User: The target is isopentenyl phosphate kinase from Nitrososphaerota: MEGGAALARLLVLKLGGSLVTEKRMGGAVRVEALRRIGEALKEIADRPLIIVHGGGGRVHEVAGEYRVALGTASPRGVEGFVKTSIETRRLNLQVTEILAQVGLRCVGFSSTAVFQTRRGKIVTAGLDPILAALDNGLAPILTGDVVFDRELGFTVLSGDTIAVDLSLRLGAERLVFATDVDGIFEHPGEGARLLRELDRRTLASVRFGDVGDVTGGMASKVEEALRAAEAGVEVYVVNGLKPSRVVDALLGRETIGTRILGQ

The starting binder is a nanobody: EVQLVESGGGLVQAGGSLRLSCAASGFTSSDGFFTWYRQAPGKEREWVAAIFADGDTEYADSVKGRFTISRDNSKNTVYLQMNSLKPEDTAVYYCNVVDGEWDDGANHYWGQGTQVTVSS

Predicted starting complex, target first:
Amino acid sequence: MEGGAALARLLVLKLGGSLVTEKRMGGAVRVEALRRIGEALKEIADRPLIIVHGGGGRVHEVAGEYRVALGTASPRGVEGFVKTSIETRRLNLQVTEILAQVGLRCVGFSSTAVFQTRRGKIVTAGLDPILAALDNGLAPILTGDVVFDRELGFTVLSGDTIAVDLSLRLGAERLVFATDVDGIFEHPGEGARLLRELDRRTLASVRFGDVGDVTGGMASKVEEALRAAEAGVEVYVVNGLKPSRVVDALLGRETIGTRILGQ
Amino acid sequence: EVQLVESGGGLVQAGGSLRLSCAASGFTSSDGFFTWYRQAPGKEREWVAAIFADGDTEYADSVKGRFTISRDNSKNTVYLQMNSLKPEDTAVYYCNVVDGEWDDGANHYWGQGTQVTVSS
């Protein structure tokens, strides 16, 4: 792989969609949360960094309304693809602008232009521009997005899947999932204990809430996180509303959160 | 881990019926949906039917009126009732679930398939 020496000590940060947009208020961008994260990330400015963010509530809502994940089988799928793509590009630009304004050297990329899938699984990744950005000291910013699919025509591709795929392809030292909760809890109710470590065996005893629940929606993220950890990447889930925890996790320091263990 | 296991395939005479099942384990998503696809020998995999979280359904034109998709959320299982079967329905049938968190895109999960053979 060309650029392997330039990728030494690569860090990957996934900003959850609920961290970048409000669930309520029409999915408004969380400007102050992003500014604080961007300011904290200056501490690691000498490390190669890739940022992937979720699509947020509005992107998810539009993609769901038009059933874009079905691709050409959706009666309004093409219309939905176009509308969703516009929303992801708008959000990606807003995230990139906010982080750049606080001094992060970064550049946005369209995941639609980078990845192709087959039956929803990534089969190609056009990484040359991403590697070029890293070689020039810029942090690429990608997002969960609509993508073209060799069998479905098109579909949706999760930001968690993108973050894990890039971590594996590029040999990331650490992958951090920044969310709007302290980490993975044993169950969704009040009084639940924060799990400081989680592996595939422990996963069987965890109870997740439904999507849209304040403490729910973690099951899919945990499965992706386990894939990365089982392949040897150091993986953490932390509260991104507390930016010092994000930086500490990225640097391998102890912090409040959940470490995902491969074995 | 998310797993989909199809069952109910077999050999049936034209005009007959079969009911396919797909049991999902690992988790459920309130905004996810299930689909059936099929792949005949030498052909591309094609979409057959979908059932969405709100219970709405969609069907490919080639199966409308003959196939019915349904789900039992208490068992995390989706069904495909196939009536008035024709030899051209012969294929491996695959279950797919599209599942994702509200703050991100969706993931596709696929089963291993179950063979349906319709003899003339």

Where is the site?

Expert: It spans the target's H60 to P75 stretch, patches around R119 and L152 to D160, and residues near K14. Numbering is sequential along each chain, not an antibody scheme. All structures and changes in binding here are computed, not measured.

User: Call the best design so far the incumbent. What do the swaps F33D, V98A and W102N do?

Expert: The modelled interaction gets much weaker. In the starting binder, F33 rests against target A69 and L70, V98 against A69, and W102 against K23, G57 and H60. Losing that nonpolar surface probably hurts, but the variant cannot be placed reliably.

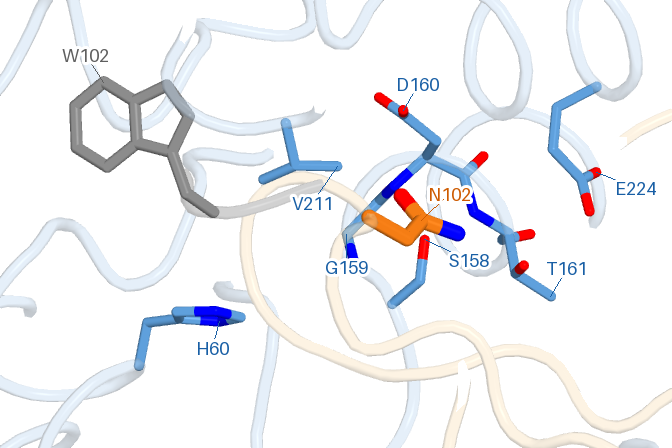
W102N overlaid on the earlier pose near target H60 and D160, with the old side chain gray, the new orange and target residues blue. In every panel, a dashed line is a polar contact in that particular model; the text follows the consensus of the predictions, so the two can differ.

User: What about F27L, D54Y and G105K?

Expert: Much weaker in the model, with no dependable pose. Binder D54 gives up a salt bridge to target R67, whereas F27 has no steady contact to lose and G105 only grazes target S158. No single swap can be blamed.

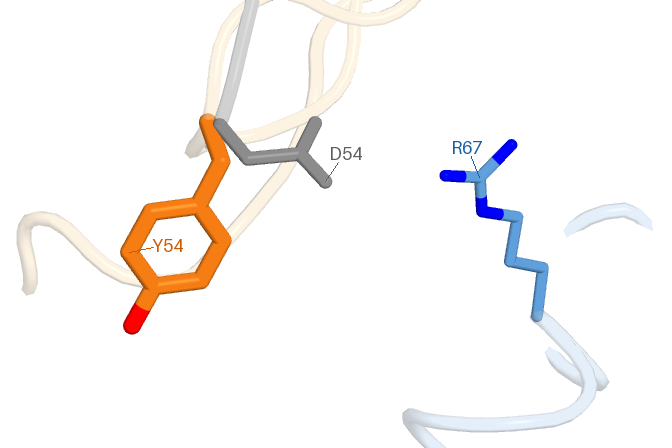
D54Y overlaid on the earlier pose beside target R67.

User: And F33W, A53N and G100W?

Expert: These strengthen the modelled interaction, giving a new incumbent. Where G100 has no steady contact, W100 hydrogen-bonds to target H60 and covers H60, A63, G64 and V156. W33 keeps target L70 and trades A69 for G64 and R67. Position 53 makes no steady contact either way, and binder A50 loses target L70. Broad rings plausibly suit the surface left open by small helix residues, though the swaps share the credit.

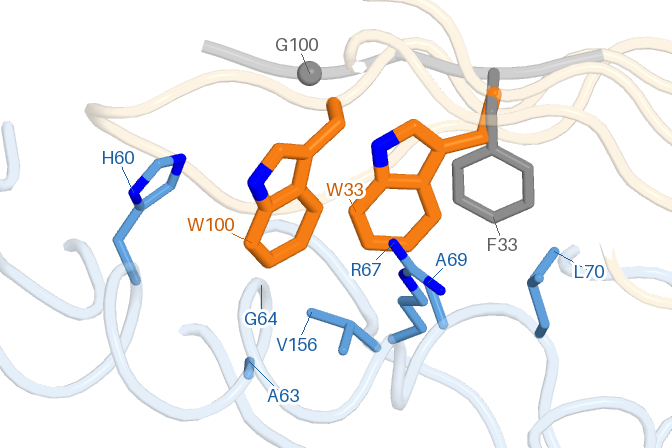
F33W and G100W with target H60, G64, R67, L70 and V156.

User: What happens with W33Q, W100S and E101I?

Expert: The predicted interaction weakens sharply. Both rings on the target helix go, as does the E101 side chain that hydrogen-bonds to target S220. Those losses are a likely cause, but the new pose is too uncertain to read.

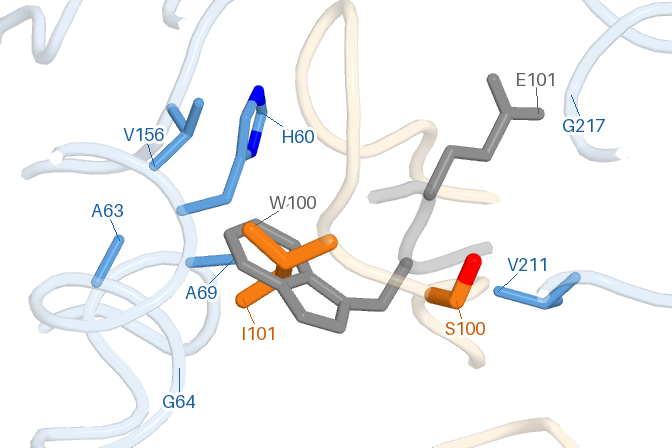
E101I and W100S near target H60, V156 and G217.

User: How do W100D, W102G and A106V fare?

Expert: Modelled strength is about the same, so the incumbent stays. D100 and the G102 backbone keep hydrogen bonds to target H60, but both rings' packing disappears. V106 settles against target A69 and V156, which alanine only brushes, and may compensate.

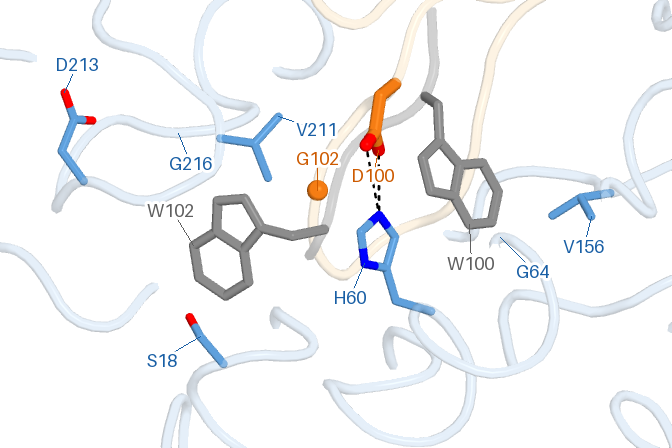
W102G and W100D near target S18, H60 and G64.

User: T28V, D99F and D104G?

Expert: The computed interaction holds level, and none is kept. Position 28 stays out of contact, and F99 loses a hydrogen bond to target S220. G104 gives up the salt bridge to target K14, but binder D103 takes it over, perhaps cushioning the loss.

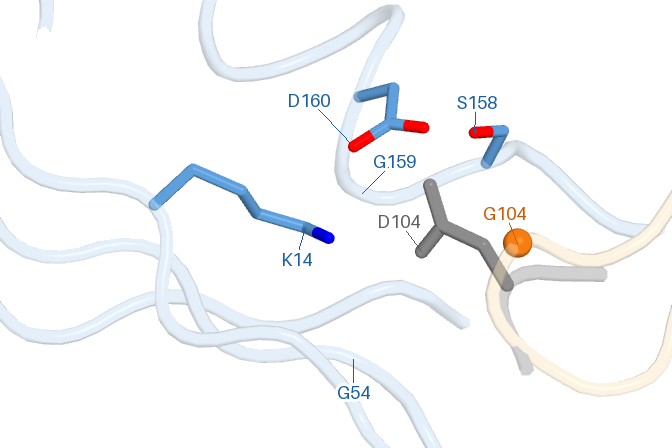
D104G beside target K14, S158 and D160.

User: What does E58N do alone?

Expert: It makes the modelled interaction stronger and is carried forward. Like glutamate, N58 lies against target P75, but it adds a hydrogen bond to the A73 backbone. Binder W47, F52 and V98 gain packing on target T72, P75 and L70, respectively. The shorter, neutral amide apparently lets this face sit more snugly.

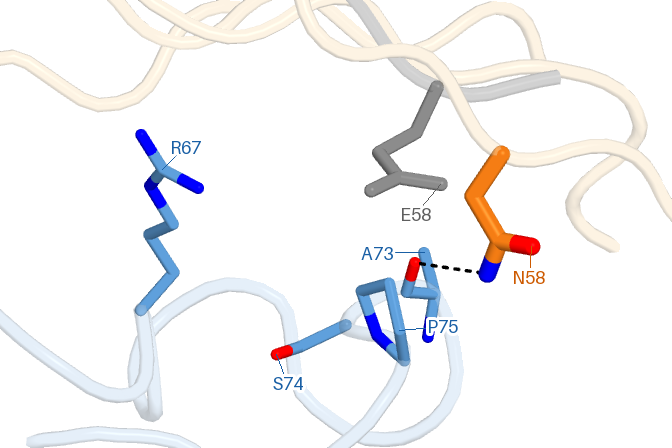
E58N with target A73, S74 and P75.

User: And A106V by itself?

Expert: Predicted strength hardly moves, so A106 stays. Valine turns a glancing contact with target V156 into real packing. Possibly offsetting that, binder E101 loses its backbone hydrogen bond to target H60, and W102 leaves target S18.

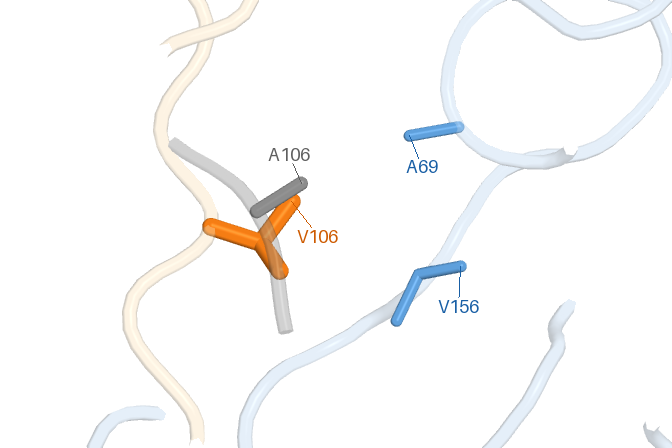
A106V beside target A69 and V156.

User: What about D104E?

Expert: There is no real change in the modelled interaction, and the incumbent stands. The longer acid pairs with target K221 instead of K14 and drops the hydrogen bonds to the G159 and D160 backbone. Binder R45 also gains a salt bridge to target E151, so the exchanges may cancel.

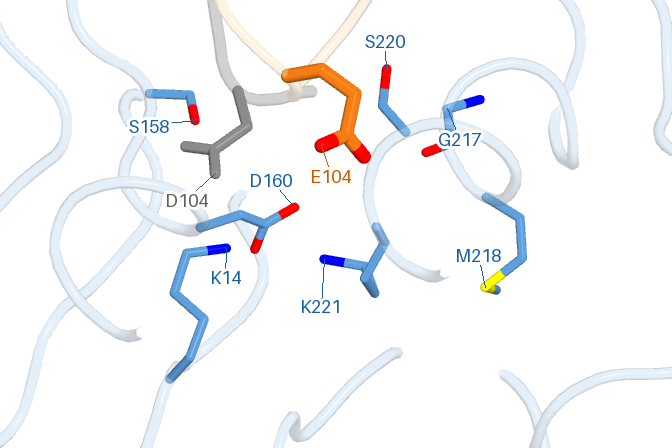
D104E among target K14, D160 and K221.

User: T35L?

Expert: The modelled interaction gets weaker. Threonine skims target L70 and A73, while leucine presses on L70. However, binder W47 loses target T72 and F52 loses P75, suggesting that the extra bulk disturbs its neighbours' fit.

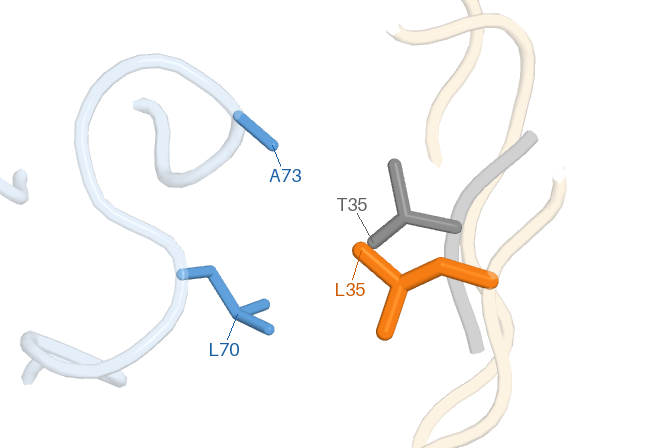
T35L beside target L70 and A73.

User: How about F52M, D103E and A106V?

Expert: Together they give a stronger modelled interaction and become the incumbent. M52 keeps phenylalanine's contacts with target R67, L70 and P75. E103 loses hydrogen bonds to the target's G17 and S18 backbone, V106 nestles against target V156 and S158, and binder W47 gains a hydrogen bond to target T72. Since A106V alone is neutral, the gain seems to need at least one other swap, but the contacts don't reveal which.

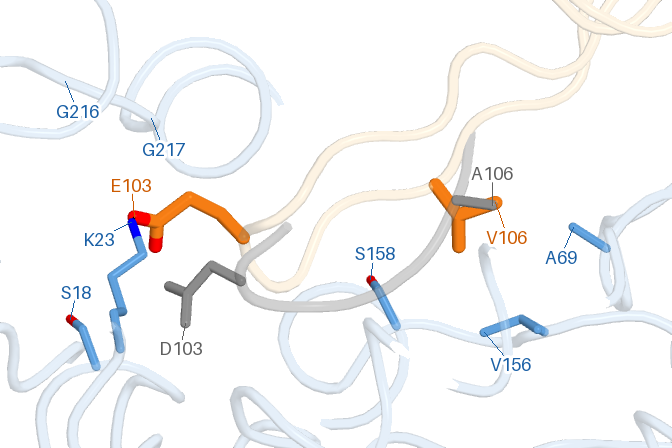
D103E and A106V with target S18, V156 and S158.

User: What comes of T35V, A50M and E101Y?

Expert: A far weaker predicted interaction. Positions 35 and 50 still hardly reach the target, while Y101 keeps its backbone bond to target H60 and adds packing on G217 and S220. The pose shifts, though, breaking binder E44's salt bridge to target R118 and W47's hydrogen bond to target T72, which may outweigh that gain.

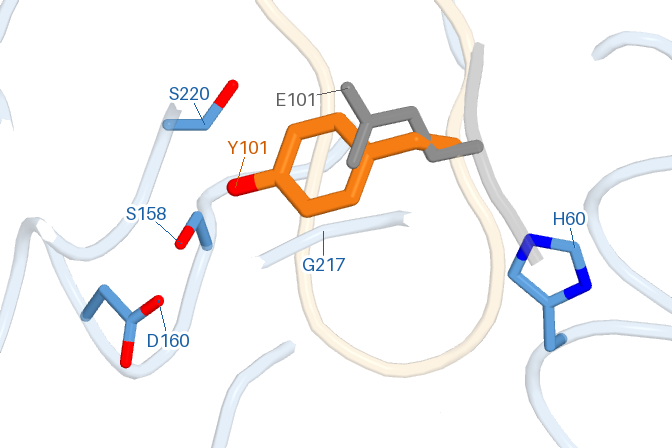
E101Y near target H60, G217 and S220.

User: And A50I, E103R and G105L?

Expert: The modelled interaction weakens greatly. Each swap turns a marginal contact into packing: I50 on target L70, R103 on target S18 and K23, and L105 on target D160, G217 and S220. Yet binder W47 lets go of target T72, and M52 of P75. As with T35L, added bulk seems to cost the grip on that loop.

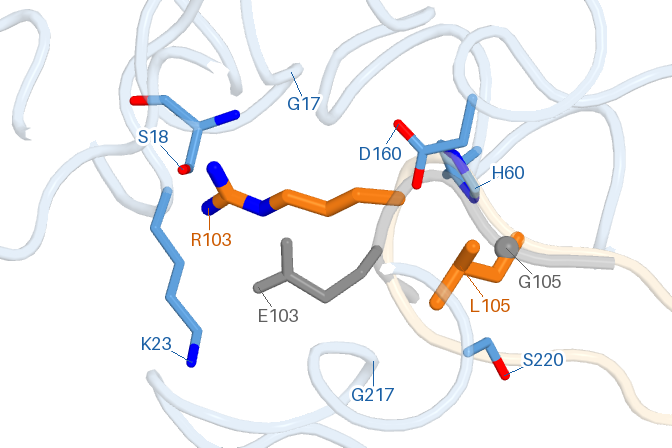
E103R and G105L near target S18, K23, D160 and S220.

User: D56E, W102N and N107D?

Expert: Computed strength is essentially unchanged, and the incumbent remains. Position 102 loses target H60, but N102 and D107 both gain hydrogen bonds to target S220, perhaps an even trade. Position 56 goes from no steady contact to grazing target P75.

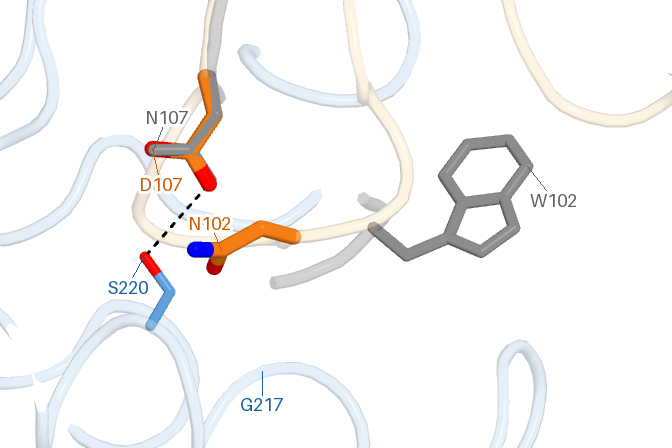
W102N and N107D near target G217 and S220, with the old binder overlaid on the new pose.

User: What about N58Q, W102Q and D104G?

Expert: This design's modelled interaction is weaker. Q58 keeps target P75 but loses the A73 backbone bond, Q102 only brushes target H60, and G104 forfeits the salt bridge to target K14. Binder W47's hydrogen bond to target T72 also goes. Other designs tolerate D104G and replacements of W102, so suspicion falls on N58Q, although it is not isolated.

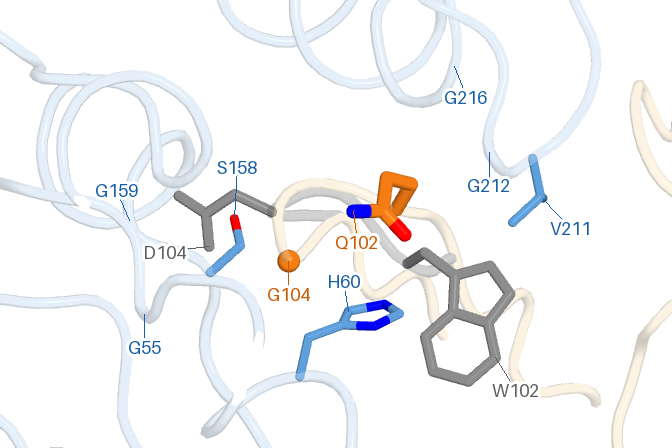
D104G and W102Q near target H60, S158 and V211.

User: Which design is best overall?

Expert: The one carrying F33W, F52M, A53N, E58N, G100W, D103E and A106V, with a confident pose and a predicted interaction far stronger than at the start: EVQLVESGGGLVQAGGSLRLSCAASGFTSSDGWFTWYRQAPGKEREWVAAIMNDGDTNYADSVKGRFTISRDNSKNTVYLQMNSLKPEDTAVYYCNVVDWEWEDGVNHYWGQGTQVTVSS

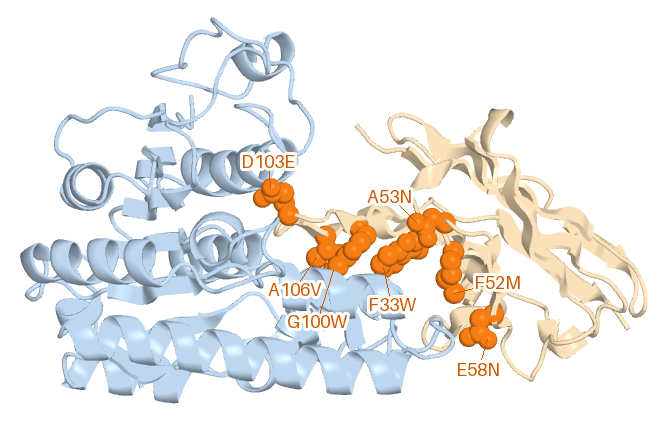
The final complex, target pale blue and binder pale orange, with side chains that differ from the start as orange spheres.

User: What does this target want from a binder?

Expert: The predictions favor a close fit along target L70 to P75. The clearest evidence is for asparagine at binder 58, which bonds to the target backbone where the longer glutamate and glutamine do not. Binder W47 and M52 supply packing beside it.

They also favor tryptophans at binder 33 and 100 against the target helix around G64, although W100 is replaceable in one combination, and compact valines at 98 and 106. Binder acids D54, D104 and E44 meet target R67, K14 and R118, with 104 tolerant of change. Binder Y37, H108 and W110 cover target L152, but no swap tests them.

The things to avoid are stripping aromatic surface from binder 33 and CDR3 together, and adding bulk around 35 and 50. New contacts bring no predicted benefit in the designs that loosen their hold on target T72 and P75.